# Fitting a nanobody to a DUF1579 domain

How does a protein grip a surface that is greasy in some places and polar in others? This site on a DUF1579 domain-containing protein from a Gemmatimonadota bacterium mixes methionines, prolines and branched aliphatic residues with glutamates, histidines and glycine-rich loops. A binder has to cover the hydrocarbon without leaving polar groups stranded, cut off from both water and a partner.

The target sequence is: MAQDHGAMPDVSGEWEMSVEGGFGMLELTVDGYNISGFITLGDHGRLAVHSAKFDGHELYFEMSMEEVTLVFRGRVNGDEYVGEISGPHEMPNMVFTAKRTSR

The starting nanobody, a VHH of 118 residues, is: QVQLQESGGGLVQAGGSLRLSCAASGYSISTFHMGWYRQAPGKEREFVAAIIGGDRIKYADSVKGRFTISRDNAKNTVYLQMNSLKPEDTAVYYCAAVPFSDLVTLYWGQGTQVTVSS

The predicted pose of the binder on its target:
């Protein structure tokens, strides 16, 4: 796909995350429209993200472990990424912020 | 692993009050997001109230103003004060916990029955 990926903001890099009560790291790699990466939260180590999409404004991705899928959805503005985490109806959405610390 | 045990349920007349307790063991609740959910017969489990992080409290619209969630870290216990009870509050009430450091692992209590008669 040659459509505009060179003009889209690039979300690649390491992002320090702050989640209500906790801290983590999000690592993203962009290859065309494909976004891949890893998230580190707590004691679970470094887990792959999946279903990542970025439309130039909203960055969406999922992380799954066993039967739990967490959905991350938020808006990117430069080196700032702010949004909410939702899961399958167990807890209210949690707010996160992230700051890019390296590209 | 945290273990959760609810108590304080029972039969109460409409307009009455009950206080539910969720006693935790294994870990301190001060490092968990804590919440209450309920499930009426034939319905999906629904959110009631939560304490998220250190201090952010949320309620379902249907209970706001009538229910109060609180915690006592010294007793390792979370409470749900339920006032102005209605027949539609009839359900099994479940305590839930998620560690601050682990948004993936979810612990449930066994549930306590609340029945509100008219």
């Amino acid at each position: 796909m040659a459509q505009d990926h060179g003009a889209m903001p690039d979300v690649s890099g390491e992002w320090e995350m702050s989640v209500e009560g906790g801290f983590g790291m999000l690592e993203l790699t962009v290859d065309g429209y494909n976004i891949s990466g890893f998230i580190t939260l707590g004691d679970h180590g470094r887990l792959a993200v999946h279903s990542a999409k970025f439309d130039g404004h909203e960055l969406y991705f999922e992380m799954s472990m066993e039967e739990v899928t967490l959905v991350f959805r938020g808006r990117v503005n430069g080196d700032e990424y702010v949004g909410e985490i939702s899961g399958p109806h167990e807890m209210p959405n949690m707010v996160f912020t992230a700051k890019r610390t390296s590209r | 692993q945290v273990q959760l045990q609810e108590s304080g349920g029972g039969l109460v007349q409409a307009g009455g009050s009950l206080r539910l307790s969720c006693a935790a063991s294994g870990y301190s609740i001060s490092t968990f997001h804590m919440g209450w959910y309920r499930q009426a017969p034939g319905k999906e489990r629904e959110f009631v109230a939560a304490i998220i992080g250190g201090d952010r409290i949320k309620y379902a619209d249907s209970v706001k103003g009538r229910f109060t969630i609180s915690r006592d870290n010294a007793k390792n216990t979370v409470y749900l004060q339920m006032n102005s009870l209605k027949p539609e509050d009839t359900a099994v009430y479940y305590c839930a916990a998620v560690p601050f450091s682990d948004l993936v692992t979810l612990y449930w209590g066994q549930g306590t029955q609340v029945t509100v008669s008219s």

Residues are numbered sequentially along each chain, not by an antibody scheme. All structures and binding changes here come from computational prediction, and none is measured.

At the start, the nanobody's CDR3 reaches the target's Val19, Gly21, Gly42, His44, Val68, Met91 and Met94. CDR2 and nearby framework residues gather around the target's Pro92, while His33 in CDR1 and Arg56 in CDR2 meet its Glu20. Each mutant is compared with the template, the best design up to that point.

## Met34Thr

Met34Thr in CDR1 leaves predicted affinity essentially unchanged. Neither the methionine nor the smaller, more polar threonine keeps a lasting contact with the target, so there is probably little at the interface to gain or lose. The template keeps Met34.

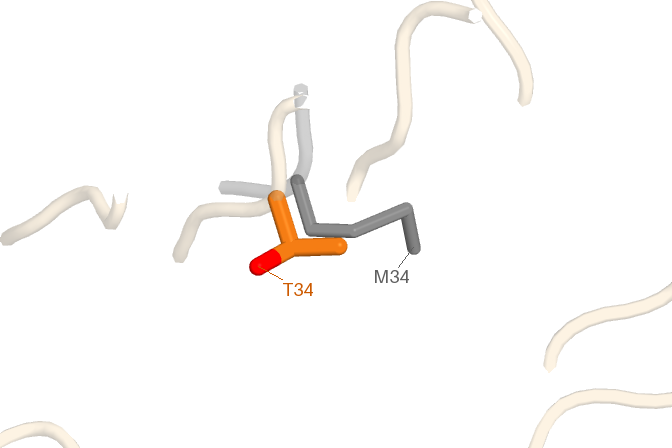
Close-up of Met34Thr, with no target residue near enough to draw; in the close-ups, old side chains are gray, new ones orange and target residues blue. These views use one predicted model apiece and draw its polar contacts as dashes; only those that persist from model to model count as bonds in the text.

## Val98Thr

The predicted effect of Val98Thr in CDR3 is negative. The template's valine rests against the target's Met91, whereas the mutant cannot be placed reliably on the target. Threonine has nearly the shape of valine but swaps a methyl for a hydroxyl, which suggests that polarity is costly beside this methionine. Val98 stays.

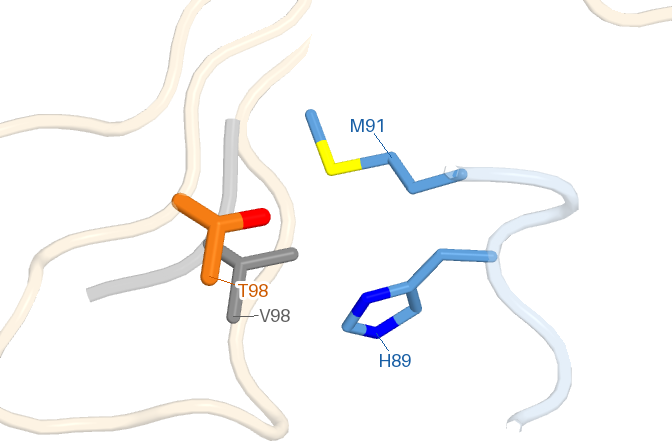
Val98Thr, shown with the target's His89 and Met91.

## Ser101Val + Leu106Arg

With Ser101Val + Leu106Arg, both in CDR3, predicted affinity falls. In the template, Ser101 forms a backbone-to-backbone hydrogen bond with the target's Gly42, and Leu106 has no persistent partner. The mutant's binding geometry is uncertain. A β-branched valine might distort the backbone, or the new charge might be poorly accommodated, but the two effects cannot be separated. Neither change is kept.

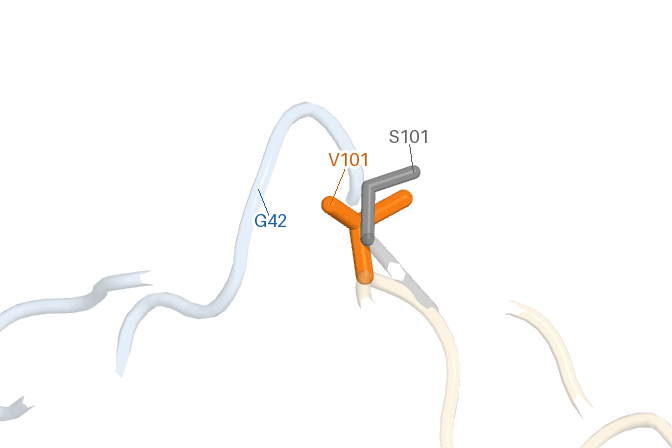
Ser101Val beside the target's Gly42.

## Leu106Trp

Leu106Trp is computed to be strongly favorable. Where leucine made no stable contact, tryptophan lies against the target's Pro88, His89 and Met91. Its broad indole ring is well suited to covering a proline ring, an imidazole and a methionine together.

The surroundings adjust too. The nanobody's Tyr37 now meets the target's His89, its Ile52 reaches Met94, and its Thr105 hydrogen-bonds to His44, although its Val98 loses Met91. This mutant becomes the template.

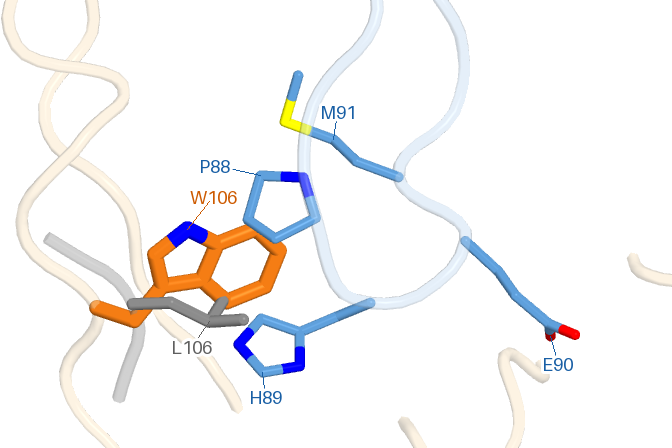
Leu106Trp with the target's Pro88, His89, Glu90 and Met91.

## Leu103Asp

Predicted affinity falls sharply with Leu103Asp in CDR3. The template's leucine nestles among the target's Leu70, Ile85 and Met94, and without it no dependable complex emerges. Aspartate would have to shed water to enter this hydrophobic pocket, where those side chains offer nothing to balance its charge. That penalty is the likely cause, and Leu103 is retained.

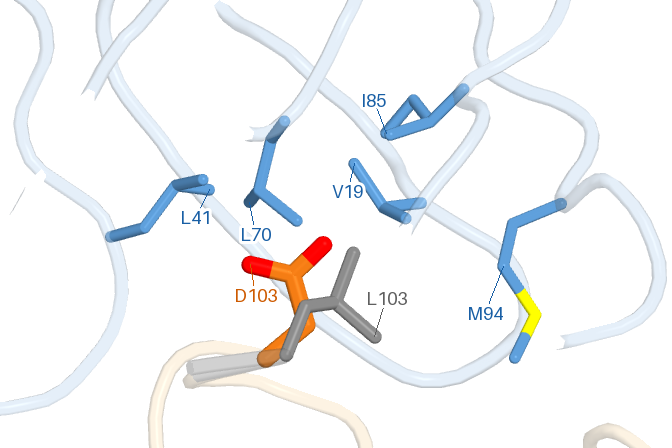
Leu103Asp, overlaid on the template's pose, with the target's Val19, Leu41, Leu70, Ile85 and Met94.

## Trp106Met

Trp106Met has a large negative predicted effect. Methionine still touches the target's His89 and Met91 but misses Pro88. The nanobody also loses the contact of Tyr37 with the target's His89, the backbone hydrogen bond of Phe47 to Glu90, and the bond of Thr105 to His44.

New contacts from the nanobody's Ala50 to the target's Pro92, and from Val98 to Met91, do not compensate. A flexible hydrophobic chain appears to be a poor substitute for a wide, rigid ring, so Trp106 stays.

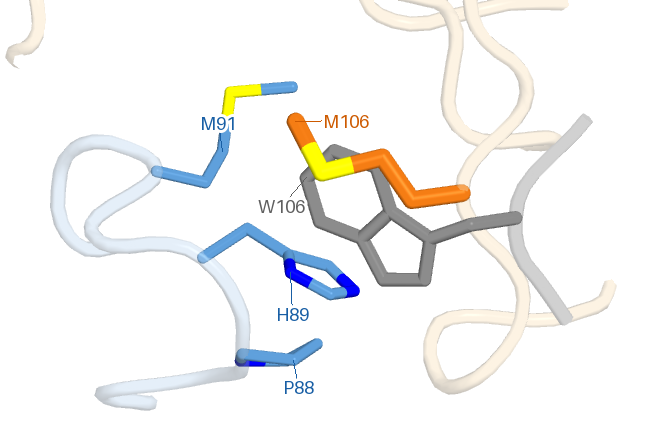
Trp106Met against the target's Pro88, His89 and Met91.

## Thr105Gln

Thr105Gln in CDR3 is computed to be unfavorable. Threonine hydrogen-bonds to the target's His44, while glutamine finds no regular partner. Glutamine can make hydrogen bonds too, but its polar group sits farther from the backbone and may overshoot the histidine. The template keeps Thr105.

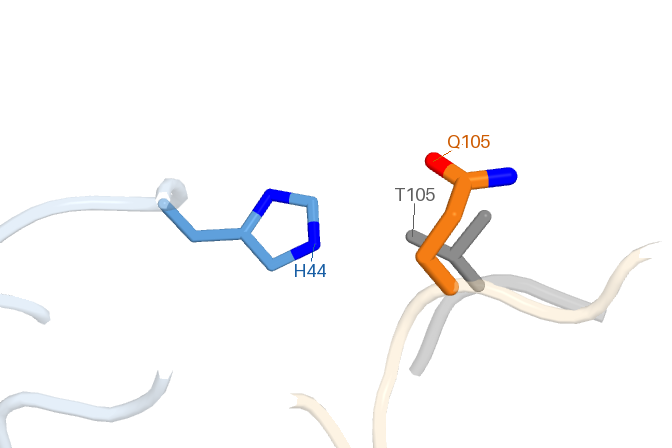
Thr105Gln near the target's His44.

## Gly54Pro

Predicted affinity rises with Gly54Pro in CDR2. Glycine has no sustained contact with the target, and proline only grazes its Glu20, so the contacts hardly explain the gain. Proline restricts backbone rotation and may help hold CDR2 in a shape suited to binding. Pro54 joins the template.

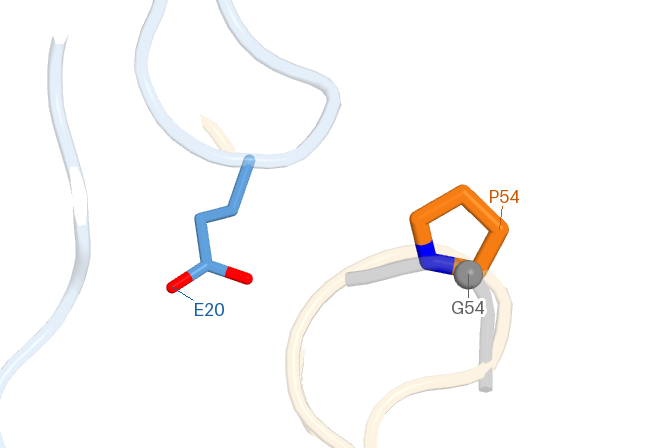
Gly54Pro near the target's Glu20.

## Ile52Leu + Trp106Ala

The pair Ile52Leu + Trp106Ala, in CDR2 and CDR3 respectively, is computed to be highly unfavorable. Ile52 spans the target's Glu20, Pro92 and Met94, but leucine keeps only Pro92. Alanine at 106 keeps the target's His89 and gives up Pro88 and Met91. The nanobody's Tyr37 and Trp108 also come away from His89, and Phe47 loses its backbone bond to the target's Glu90.

The nanobody's Val98, Leu103 and Val104 pick up the target's Met91, Val19 and His89 respectively, without making up the deficit. Given the result with methionine, removing the indole could account for much of the loss, but the share due to Leu52 is unknown. Both changes are dropped.

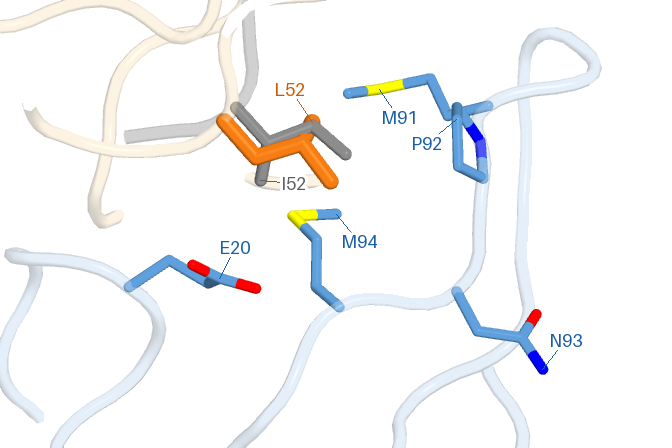
Ile52Leu with the target's Glu20, Met91, Pro92, Asn93 and Met94.

## Trp106Ile

For Trp106Ile, predicted affinity falls steeply. Of the tryptophan's partners on the target, isoleucine retains only His89. The nanobody's Tyr37 shifts from the target's His89 to Met91, touching it and hydrogen-bonding to its backbone. Meanwhile Phe47 loses its bond to the target's Glu90, and Ile52 loses Met94. Isoleucine is hydrophobic but seems too compact to span this loop, and the template is unchanged.

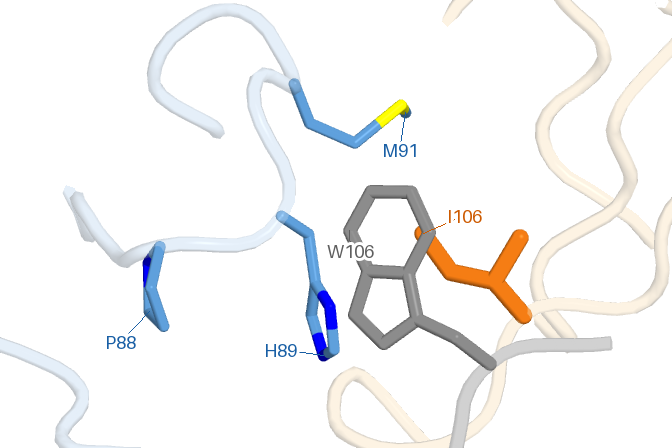
Trp106Ile beside the target's Pro88, His89 and Met91.

## Lys58Glu + Val104Ile

The predicted effect of Lys58Glu + Val104Ile is positive. At position 58 in CDR2, both lysine and glutamate lie against the target's Pro92, so reversing the charge brings no new partner. In CDR3, Val104 touches the target's Met65 and Val68, and isoleucine extends that coverage to His44 and Met63.

An extra carbon filling a mostly hydrophobic patch is a plausible explanation, but neither change is tested alone, so the credit belongs to the pair. Both enter the template.

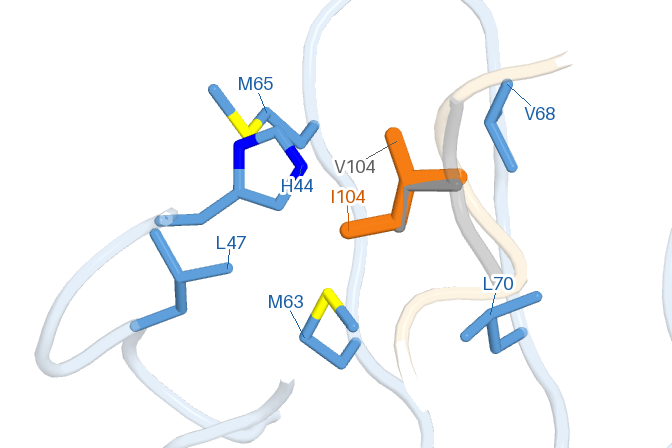
Val104Ile among the target's His44, Leu47, Met63, Met65, Val68 and Leu70.

## Arg56Asn

Arg56Asn in CDR2 is computed to be roughly neutral. Arginine forms a salt bridge with the target's Glu20 and a hydrogen bond to the backbone of its Asn93. The shorter, uncharged asparagine manages only a hydrogen bond to Glu20, and the nanobody's Leu103 loses touch with the target's Ile85. Salt bridges often yield little net benefit because both charges must give up water, which may apply here. Arg56 remains.

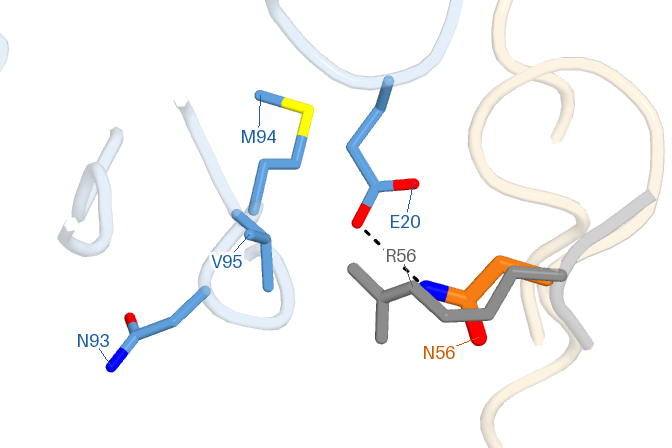
Arg56Asn with the target's Glu20, Asn93, Met94 and Val95.

## Val98Leu

Val98Leu raises predicted affinity. In the current template, valine only brushes the target's Met91, and the longer leucine lightly reaches both Met91 and Met94. The nanobody's Leu103 gains the target's Val19 and loses Ile85, while Ser101 gives up a hydrogen bond to the backbone of the target's Phe23.

These small shifts do not clearly explain the gain. Together with the threonine result, they suggest that position 98 prefers a nonpolar side chain with a little more reach. Leu98 is carried forward.

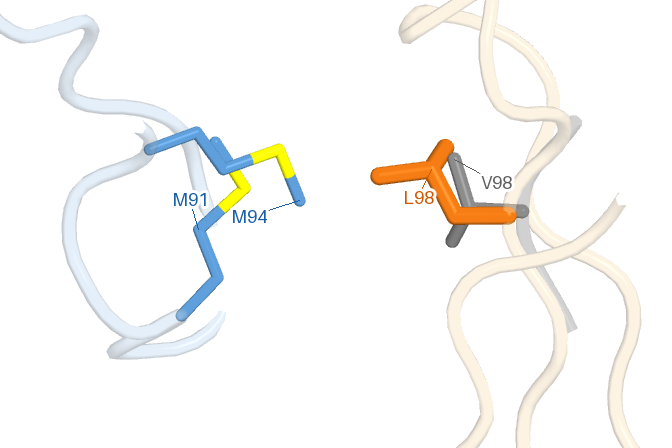
Val98Leu near the target's Met91 and Met94.

## Ser101Asp

Predicted affinity holds about steady with Ser101Asp. The backbone-to-backbone hydrogen bond with the target's Gly42 survives, and aspartate adds a contact with its Gly22 and a hydrogen bond to the backbone of its Phe23. The cost of partly desolvating a carboxylate may cancel these additions. The template keeps Ser101.

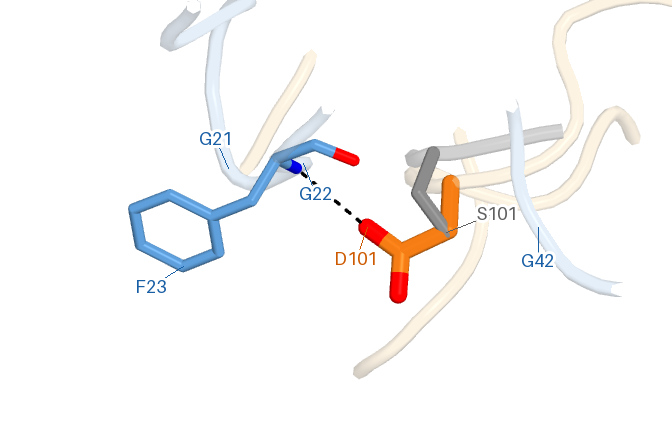
Ser101Asp with the target's Gly21, Gly22, Phe23 and Gly42.

## Phe100Leu + Ile104Pro

Phe100Leu + Ile104Pro, both in CDR3, has a strongly negative predicted effect. In the template, Phe100 lies over the target's Gly21, and Ile104 covers its His44, Met63, Met65 and Val68. The mutant yields no trustworthy bound arrangement.

Leucine lacks the flat face that can settle closely on a glycine, while proline shortens the side chain, removes a backbone NH and constrains the loop. Either or both could be responsible, and neither is kept.

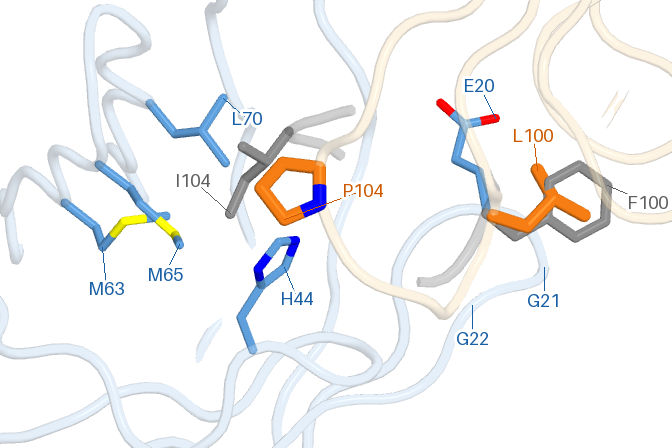
Phe100Leu and Ile104Pro, overlaid on the template's pose, with the target's Glu20, Gly21, Gly22, His44, Met63, Met65 and Leu70.

## Trp106Ile

Made on the template that now includes Glu58, Leu98 and Ile104, Trp106Ile is again computed to be very unfavorable. Isoleucine keeps the target's His89 but not Pro88 or Met91, and the nanobody's Phe47 once more loses its backbone bond to Glu90. Leu98 settles onto the target's Met91 and Asp102 onto its His44, yet these contacts apparently cannot replace the indole. Trp106 stays.

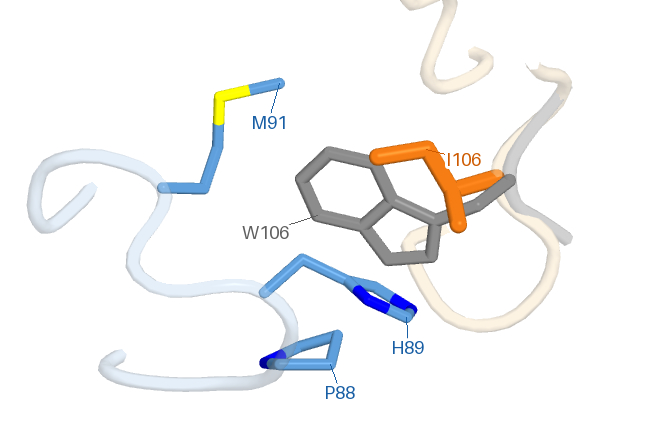
Trp106Ile with the target's Pro88, His89 and Met91.

## What this target wants from a binder

The best design overall carries Gly54Pro + Lys58Glu + Val98Leu + Val104Ile + Leu106Trp. Its predicted affinity is far above that of the starting nanobody, and its interface is modelled with confidence.

Its sequence is: QVQLQESGGGLVQAGGSLRLSCAASGYSISTFHMGWYRQAPGKEREFVAAIIGPDRIEYADSVKGRFTISRDNAKNTVYLQMNSLKPEDTAVYYCAALPFSDLITWYWGQGTQVTVSS

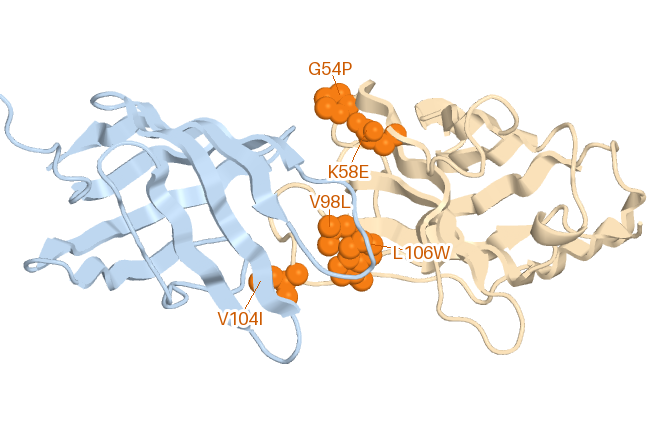
The final complex, with the target in pale blue, the nanobody in pale orange and the side chains that differ from the start as orange spheres.

Above all, the predictions favor tryptophan at nanobody position 106, covering the target's Pro88, His89 and Met91. The framework residues Tyr37, Phe47 and Trp108 help enclose the same target loop. The predictions also favor leucine at 103, against the target's Val19 and Met94, and leucine at 98, near its Met91 and Met94. Isoleucine at 104 covers the patch around the target's Met63, Met65 and Val68, though its predicted benefit is seen only together with Glu58.

His33, Ile52 and Phe100 line the target's Glu20 and Gly21 in the model, but their individual contributions are untested. Proline is favored at 54, possibly for its stiffness. Threonine is preferred to glutamine at 105, although its bond to the target's His44 is not a steady feature of the final model. Polar positions 56 and 101 are more forgiving, accepting asparagine and aspartate with little predicted change.

The predictions argue against a charge at 103, a hydroxyl at 98 and a smaller aliphatic side chain in place of Trp106. They favor broad, closely fitted nonpolar coverage, with polar groups placed where they can find a partner.